# Mutations in an antibody Fv designed against a VapC family toxin

The target, a type II toxin-antitoxin system VapC family toxin from Nevskiaceae: MAVAVVDCSAFIACTLPDERPPPALPQALARVDFVVPALWPTEVANALWVALRKGRADDITLEVARRSLRSRTIEIEPSSIDRSLGDTLALAQRHQLTVYDASYLELALRRRIPLATLDEALAAAAAKVGVARL

The starting heavy and light variable domains: VH: QVQLQQSAAELARPGASVKMSCKASGYTFTNYTMHWVKQRPGQGLEWIGYIWAGFDLIEYNQNFKDKTTLTADKSSSTAYMQLNSLTSEDSAVYYCARVDDDGNLVYWGQGTLVTVSA VL: DIVLTQSPASLAVSLGQRATISCRASESLLLLSEYRLNWFQQTPGQPPKLLIYGASNLESGVPARFSGSGSGTDFSLNIHPMEEDDTAMYFCQQSSYYPETFGGGTKLEIK

Computed backbone of the complex, before any changes:
Amino acid sequence: MAVAVVDCSAFIACTLPDERPPPALPQALARVDFVVPALWPTEVANALWVALRKGRADDITLEVARRSLRSRTIEIEPSSIDRSLGDTLALAQRHQLTVYDASYLELALRRRIPLATLDEALAAAAAKVGVARL
Amino acid sequence: QVQLQQSAAELARPGASVKMSCKASGYTFTNYTMHWVKQRPGQGLEWIGYIWAGFDLIEYNQNFKDKTTLTADKSSSTAYMQLNSLTSEDSAVYYCARVDDDGNLVYWGQGTLVTVSA
Amino acid sequence: DIVLTQSPASLAVSLGQRATISCRASESLLLLSEYRLNWFQQTPGQPPKLLIYGASNLESGVPARFSGSGSGTDFSLNIHPMEEDDTAMYFCQQSSYYPETFGGGTKLEIK
């Protein structure tokens, strides 16, 4: 199965019932295994928890999200201080991204795979360095 | 063996459209981007863009976005490029090229010559 | 867009001597601690053939008399010793930043 880097925003937009993702995005995510930075699971968990606290989600939403995650292969990239302070930081500086956003870009670029994101600044940087947007 | 076979030369009038093909063999068509490159006689090379059939993704050089349409047929392992609203500036050889695993343009078709004349 | 400026536009070199072609980029090509600067050879009527990738890596099947060097914005292709089969056009190309771009070319001939 094909692989892509999927940021938290793209996953959450396809998971929460009150979100309106681009129509092609849910289909695109269904066709790929995920490759994600080490903090991705924490970011997803936090986004779901915030949605619960605000009444945007309930226990059914959480169960759907958990089943979705269990049904697919998710490769979690281990963190590396050398990569974070080297190439990832350099990308962040060059493209005026947060280091966290740059980690998604660095991963997609190093693996030569597409990136799914709803963050327009991250998408613009991806286009500059030849990372295709899923 | 990776092979890219391009369609025959085209002779067209200004304002018309032409559609050329690049038939791939010797590899899994959907696993690699297919790039297109323009070369006018005695001049340099210009990158047009690519199609990644496995993801249904297309990237254009902005200079060619309104001039070209990239498509692919997965069942025949064939990439296509259409040139619209032809002018004399479109007279060139057009190459398809496939990347290797490192993203380098290694495998090239033989080129399709397009001649636009009144 | 990144402009690649090749020099010289034309070069004549005696058999067995050294040919050196320069490529200057309008911006640094550094990306992930690499330079995606490639060199192509093209003989008339043929598609381009990749010689050097990543500034200095020799493509499989290319004779060892071809070598590449450089970093940042300044790159060179070196051919030593010059042989008759090396008469061709040579182009540098970058794929660090989109759109991908090519140099204007250098015509290399036997003197």
């Amino acid at each position: 199965m094909a692989v892509a880097v999927v940021d938290c925003s793209a996953f959450i937009a396809c998971t929460l019932p009150d979100e309106r993702p681009p129509p092609a995005l849910p289909q695109a995510l269904a066709r790929v295994d995920f490759v994600v930075p080490a903090l991705w699971p924490t970011e997803v968990a936090n986004a779901l928890w915030v949605a619960l606290r605000k009444g945007r989600a309930d226990d059914i939403t959480l169960e759907v999200a958990r089943r979705s995650l269990r049904s697919r292969t998710i490769e979690i990239e281990p963190s590396s201080i050398d990569r974070s302070l080297g190439d990832t930081l350099a990308l962040a500086q060059r493209h005026q991204l947060t280091v966290y956003d740059a980690s998604y870009l660095e991963l997609a670029l190093r693996r030569r795979i597409p990136l799914a994101t709803l963050d327009e600044a991250l998408a613009a940087a991806a286009a500059k360095v030849g990372v295709a947007r899923l | 063996q990776v092979q890219l076979q391009q369609s025959a030369a085209e002779l067209a009038r200004p304002g018309a459209s032409v559609k050329m093909s690049c038939k791939a063999s010797g590899y899994t068509f959907t696993n690699y981007t297919m790039h297109w490159v323009k070369q006018r006689p005695g001049q340099g090379l210009e990158w047009i863009g690519y199609i990644w059939a496995g993801f249904d993704l297309i990237e254009y050089n902005q200079n060619f976005k309104d001039k070209t349409t990239l498509t692919a047929d997965k069942s025949s392992s064939t990439a296509y490029m259409q040139l619209n609203s032809l002018t004399s500036e479109d007279s060139a050889v057009y190459y398809c090229a496939r990347v290797d695993d490192d993203g380098n343009l290694v495998y090239w078709g033989q080129g399709t010559l397009v001649t636009v004349s009144a | 867009d990144i402009v690649l400026t090749q020099s010289p536009a034309s070069l004549a070199v005696s058999l067995g001597q050294r040919a050196t072609i320069s490529c200057r980029a309008s911006e640094s090509l550094l990306l992930l601690s690499e330079y995606r600067l490639n060199w192509f050879q093209q003989t008339p009527g043929q598609p381009p053939k990749l010689l050097i990738y990543g500034a200095s890596n020799l493509e499989s099947g290319v004779p060892a008399r071809f070598s590449g060097s450089g970093s940042g914005t300044d790159f060179s292709l070196n051919i030593h010793p010059m042989e008759e089969d090396d008469t061709a056009m040579y182009f540098c190309q970058q794929s660090s930043y989109y759109p991908e771009t090519f140099g204007g070319g250098t015509k290399l001939e036997i003197k």

Numbering is sequential along each chain. Binder residues are marked heavy or light, and unmarked residues are the target's. All structures and binding outcomes here were predicted computationally, not measured.

The site had a largely helical side and a loop-rich side. On the first, light CDR-L1 met D87, R94, L109, R110 and V129, while CDR-L3 reached R94 and the stretch from K128 to G130. On the second, heavy CDR-H2 covered A2, P114, R133 and L134, with heavy D56 forming a salt bridge to R31. Heavy CDR-H3 contacted R112.

## Heavy F55V/light Y97W

Put simply, heavy F55V/light Y97W was predicted to make binding far weaker. Heavy F55 had rested against A2, P114 and L134, while light Y97 hydrogen-bonded to R94 and lay against V129. The mutant could not be placed reliably. Valine's shorter reach or the loss of tyrosine's hydroxyl might have been responsible.

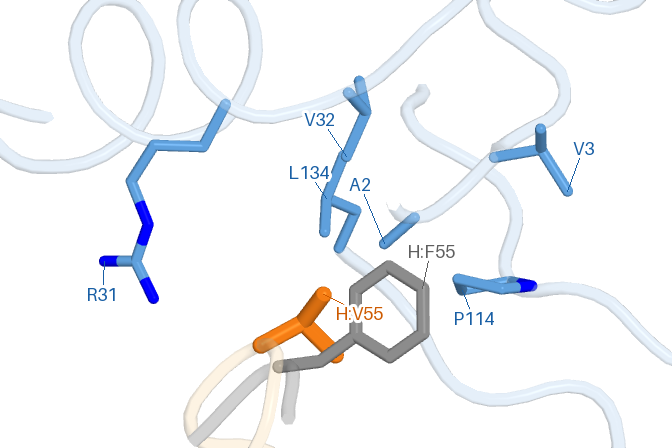
Heavy F55V near A2, P114 and L134, with the old side chain gray, the new one orange and target residues blue. Dashes in these pictures mark polar contacts in a single prediction; the text follows the consensus of the predictions, so the two can differ.

## Heavy Y50M/light L32F

Heavy Y50M/light L32F sharply lowered predicted affinity. Heavy Y50, in CDR-H2, had only grazed G130 and A132, whereas light L32 had nestled against D87, L109 and R110. No dependable binding arrangement emerged. A rigid ring may have fitted the leucine's space badly, though the mutations were not separated.

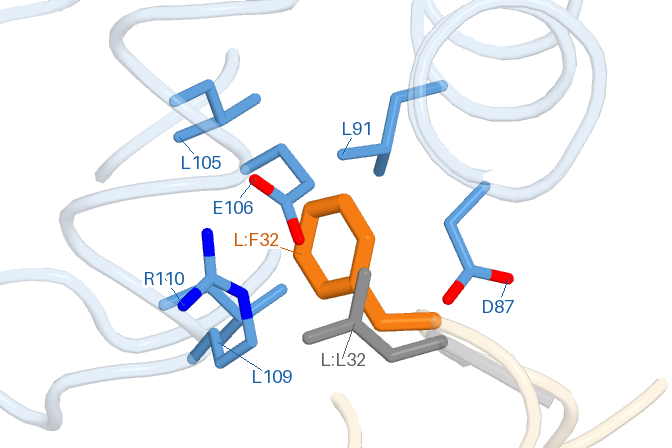
Light L32F, laid onto the parent's pose, near D87, L109 and R110.

## Heavy Y50I/F55R and light R36P/Y98F

With heavy Y50I/F55R and light R36P/Y98F, the binder was expected to bind much less tightly, and its position became uncertain. Arginine brought charge to heavy F55's nonpolar patch. Proline removed light R36's like-charge approach to R112 but could have distorted CDR-L1. The other mutations altered heavy Y50's marginal contact and light Y98, which lay against G130. No single cause could be assigned.

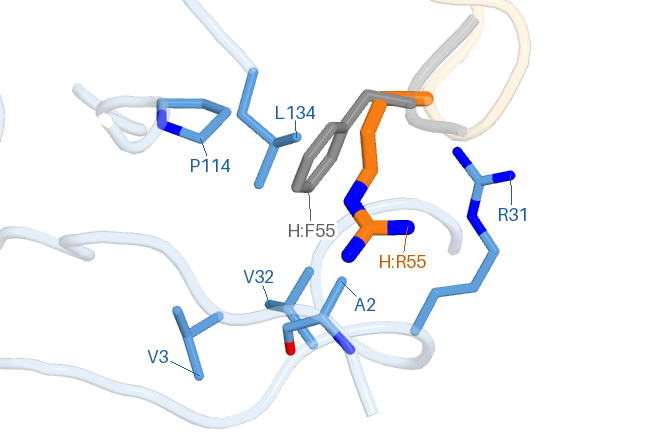
Heavy F55R, laid onto the parent's pose, near A2, R31, P114 and L134.

## Heavy L57S/light Y97I

The heavy L57S/light Y97I mutant bound worse in the model. Heavy L57 had leaned on P114 and R133, but serine merely brushed A132 and R133. Light I97 still touched R94, without tyrosine's hydrogen bond or V129 contact. These losses apparently outweighed new contacts from heavy W52 to A132 and heavy D101 to R112.

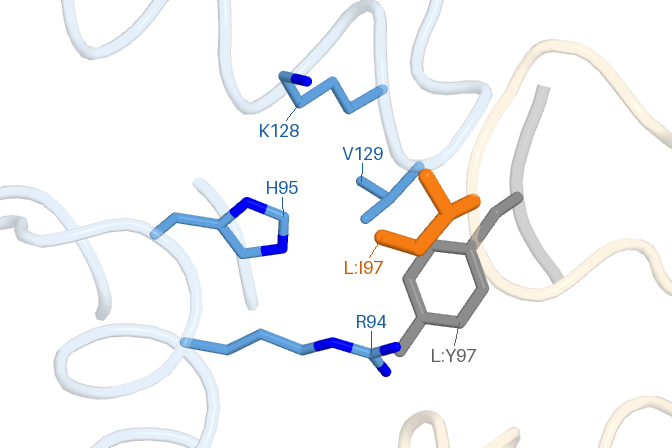
Light Y97I beside R94, H95, K128 and V129.

## Heavy F55M

According to the prediction, heavy F55M bound far worse than the parent sequence. Methionine kept the contacts with A2 and P114 but lost L134. Since this mutation stood alone, it suggested that hydrophobicity was not enough here, and that a flat ring covered the patch better than a flexible chain.

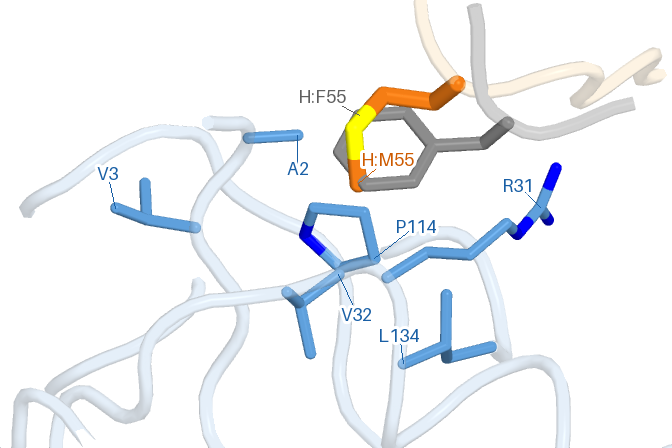
Heavy F55M beside A2, P114 and L134.

## Light L32Y

Light L32Y appeared to have much lower affinity than the parent sequence in the prediction. Leucine had fitted against D87, L109 and R110, and with tyrosine the complex could not be modelled with confidence. Together with the earlier phenylalanine mutant, this suggested little room for an aromatic ring.

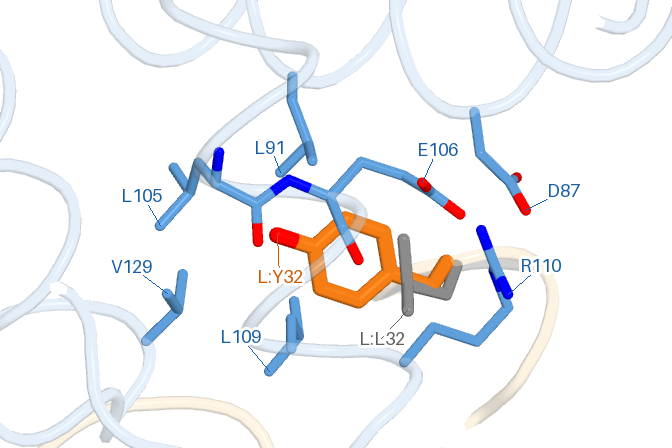
Light L32Y, laid onto the parent's pose, near D87, L91, L109 and R110.

## Heavy G54K/G103L and light S96A/Y98F

Heavy G54K/G103L with light S96A/Y98F was predicted to loosen binding. Where the glycines had skimmed R31 and R112, heavy K54 now met A2 and heavy L103 pressed against R112. Light A96 stayed marginal, and light F98 retained the backbone hydrogen bond with K128.

Around R112, heavy D101 gained a backbone hydrogen bond, heavy D102 traded its own for a salt bridge, and light R36 was no longer close. These seemingly favorable changes did not explain the result, though replacing glycines might have strained the loops.

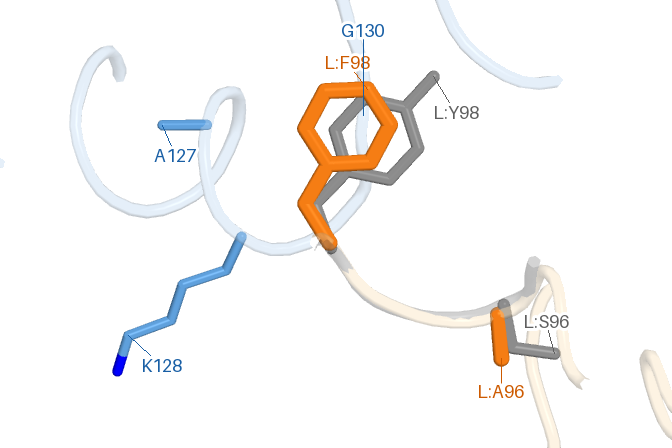
Light Y98F and S96A near A127, K128 and G130.

## Light S33V

The computed effect of light S33V was a steep fall in affinity. Serine, in CDR-L1, had hydrogen-bonded to D87 through both side chain and backbone, and the valine mutant found no reliable placement. Putting a nonpolar branch against that carboxylate probably removed an anchor for the loop.

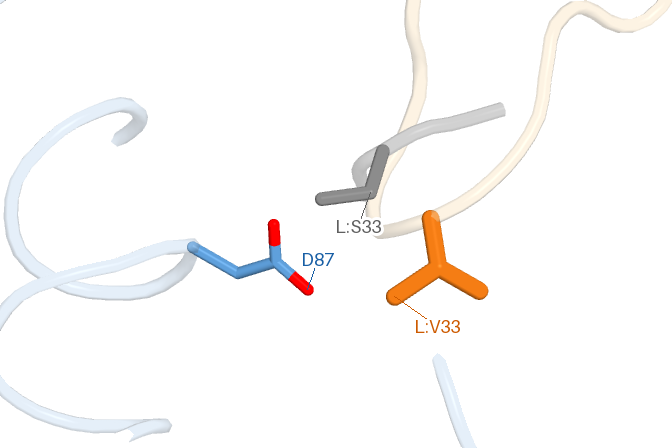
Light S33V, laid onto the parent's pose, beside D87.

## Heavy F55Y/light L31I

With heavy F55Y/light L31I, the binder was expected to bind more tightly. Tyrosine preserved the contacts with A2, P114 and L134, reached V32, and hydrogen-bonded to the backbone of V3, a strand residue. Light I31 touched L109 and V129 just as leucine had. The new hydroxyl was a plausible explanation, although neither mutation was tested alone. Both were carried into the new parent sequence.

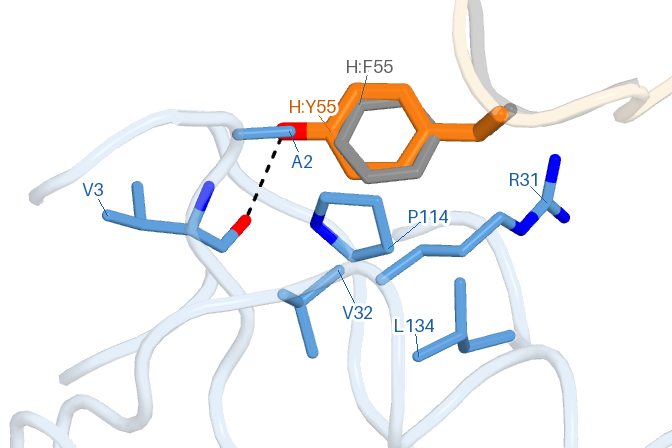
Heavy F55Y beside A2, V3, V32, P114 and L134.

## Heavy E59D and light L30G/Y97R/Y98S

The mutant carrying heavy E59D and light L30G/Y97R/Y98S bound far worse in the model and could not be positioned with confidence. Heavy E59 had been at the fringe of A132 and R133, and light L30 had no lasting contact. The CDR-L3 mutations removed the rings lying against R94, V129 and G130, and may have set a repelling arginine beside R94, but their share of the loss was unknown.

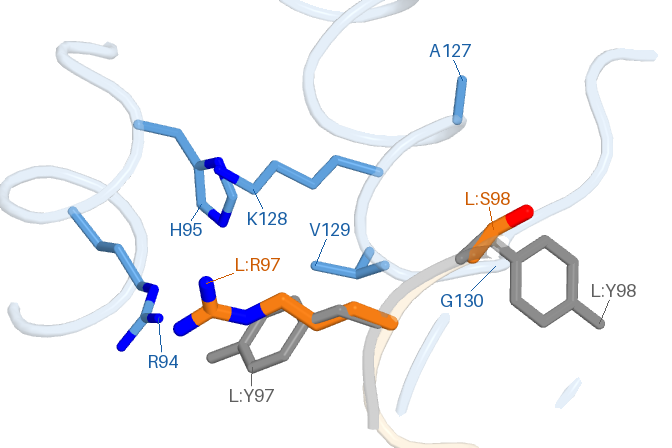
Light Y97R and Y98S, laid onto the parent's pose, near R94, K128, V129 and G130.

## Light Y98R

According to the prediction, light Y98R bound better than the parent sequence. Arginine kept tyrosine's contact with G130 and its backbone-to-backbone hydrogen bond with K128, while heavy L57 lost contact with R133. The contacts did not explain the gain, but this position evidently did not need a ring. Light R98 joined the parent sequence.

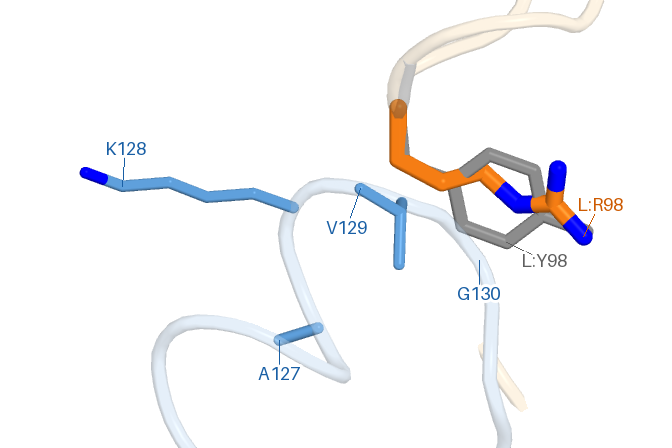
Light Y98R beside K128, V129 and G130.

## Heavy G54W/light R98L

Predicted affinity for heavy G54W/light R98L was lower than for the parent sequence. Heavy W54 kept the backbone hydrogen bond that glycine now made to R31 and added contact with A2, but neighboring heavy Y55 lost its packing against V3. Light L98 preserved the K128 and G130 contacts, and light E34 gained a salt bridge to R112. Either crowding of heavy Y55 or leucine's lack of polarity could have mattered.

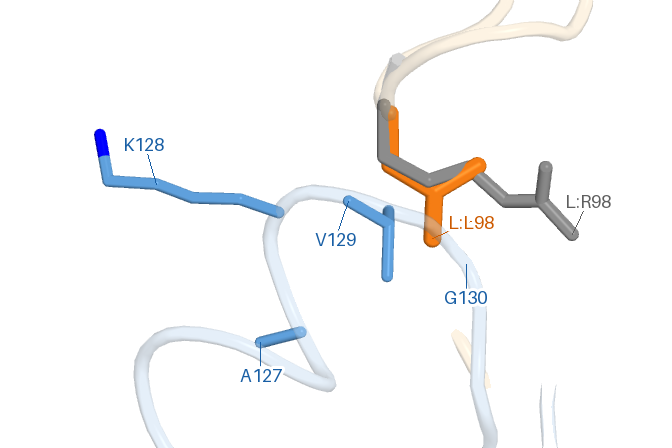
Light R98L beside K128, V129 and G130.

## Heavy Y55I/light L32I

In short, heavy Y55I/light L32I was predicted to weaken binding greatly. Heavy I55 touched only L134, giving up A2, V32, P114 and the hydrogen bond to V3. Light I32 kept leucine's contacts and added L91. Light E27 lost its salt bridge with R94, while light E34 and light R36 engaged R112, the latter also bonding to L109's backbone. Losing the ring seemed the likeliest cause, in line with heavy F55M.

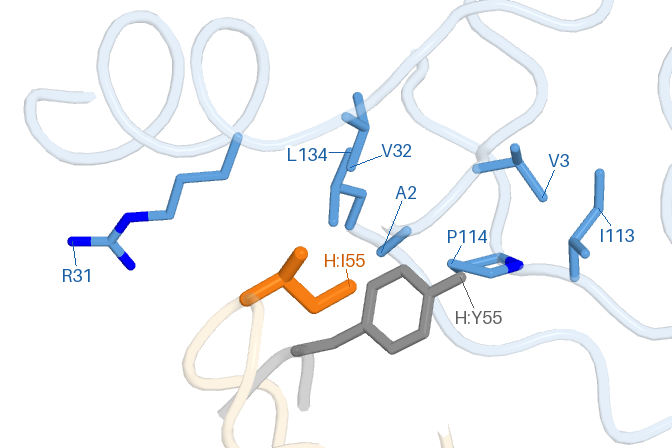
Heavy Y55I near A2, V3, V32, P114 and L134.

## Light E34K

Light E34K left computed affinity about unchanged. This CDR-L1 glutamate had been only just within reach of R112, and lysine made no persistent contact. The position was probably too peripheral for even a charge reversal to matter. The parent sequence was retained.

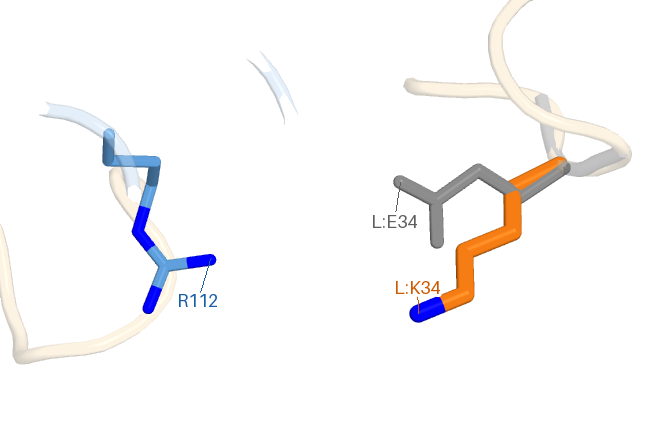
Light E34K near R112.

## Heavy Y55F and light I31L/E34K/R98Y

With heavy Y55F and light I31L/E34K/R98Y, the binder was expected to bind much less tightly. This mutant amounted to the starting design plus light E34K. Heavy F55 covered the same patch, along with L134, but could not hydrogen-bond to V3. Light L31 and light Y98 kept their predecessors' contacts, light K34 stayed clear of the target, and light L32 picked up L91. Since light E34K alone had been about neutral, the loss probably came from the combined reversions.

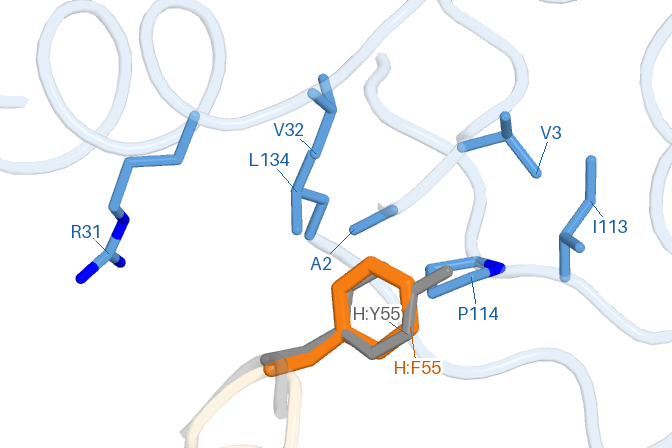
Heavy Y55F beside A2, V3, V32, P114 and L134.

## Heavy W52T

The heavy W52T mutant bound far worse in the model. The CDR-H2 tryptophan had rested on P114, whereas threonine made no sustained contact with the target. Aromatic rings stack well against proline, and the small replacement presumably could not span the gap.

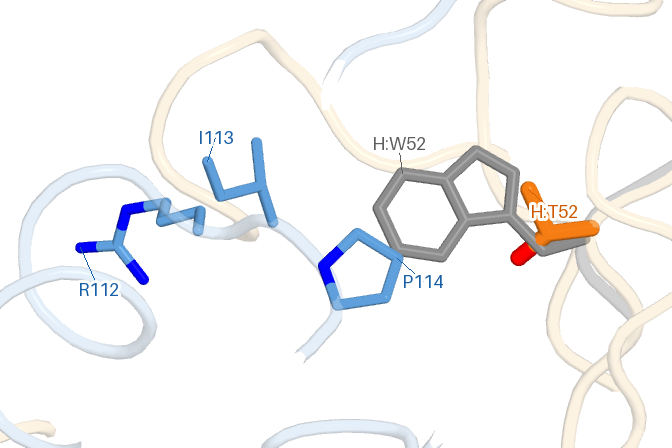
Heavy W52T near R112, I113 and P114.

## Heavy V99I and light E34K/S96T/R98H

According to the prediction, heavy V99I with light E34K/S96T/R98H bound better than the parent sequence. Heavy I99, in CDR-H3, just reached R112, which valine had not, while light K34 lost glutamate's faint contact there. Light T96 skimmed K128 and V129 as serine had, and light H98 kept the K128 backbone bond and G130 contact. Light I31 gained contact with L91, hinting at a snugger fit, but no single mutation could be credited. All were kept.

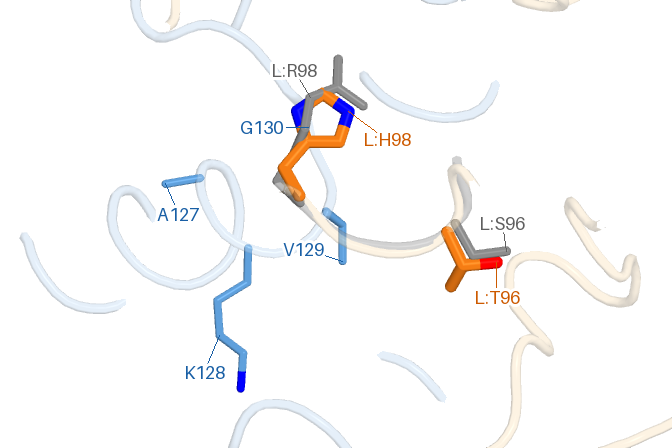
Light R98H and S96T near K128, V129 and G130.

## The resulting design

That mutant was the best overall, with a confidently modelled interface and far stronger predicted binding than the start. It carried heavy F55Y/V99I and light L31I/E34K/S96T/Y98H.

Its sequence: VH: QVQLQQSAAELARPGASVKMSCKASGYTFTNYTMHWVKQRPGQGLEWIGYIWAGYDLIEYNQNFKDKTTLTADKSSSTAYMQLNSLTSEDSAVYYCARIDDDGNLVYWGQGTLVTVSA VL: DIVLTQSPASLAVSLGQRATISCRASESLLILSKYRLNWFQQTPGQPPKLLIYGASNLESGVPARFSGSGSGTDFSLNIHPMEEDDTAMYFCQQSTYHPETFGGGTKLEIK

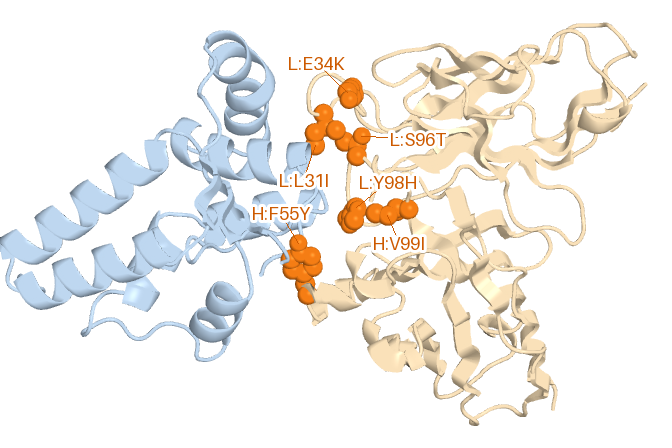
The whole final complex, with the target pale blue, the binder pale orange and side chains that differ from the start as orange spheres.

## What the predictions favored

On the loop-rich side, the predictions favored aromatic cover over P114 and A2: tryptophan at heavy 52 and a ring at heavy 55, preferably tyrosine, whose hydroxyl could reach the backbone of V3. Heavy L57 added nonpolar contact with P114.

On the helical side, they favored an aliphatic residue at light 31 against L91, L109 and V129, leucine at light 32, and serine at light 33 to hydrogen-bond with D87. R94 paired with light E27 and light Y97, and every mutant replacing that tyrosine fared worse, though always alongside other mutations. Light 98 bonded to K128 through its backbone and allowed more variety: arginine improved on tyrosine, and histidine appeared in the best design.

The clearest things to avoid were a small residue at heavy 52, a nonaromatic one at heavy 55, a ring at light 32 and a nonpolar branch at light 33. Larger residues at heavy 54 were also suspect, though never tested alone. New hydrogen bonds and salt bridges to R112 repeatedly appeared in mutants with weaker predicted binding, so they offered little reason to give up the core contacts.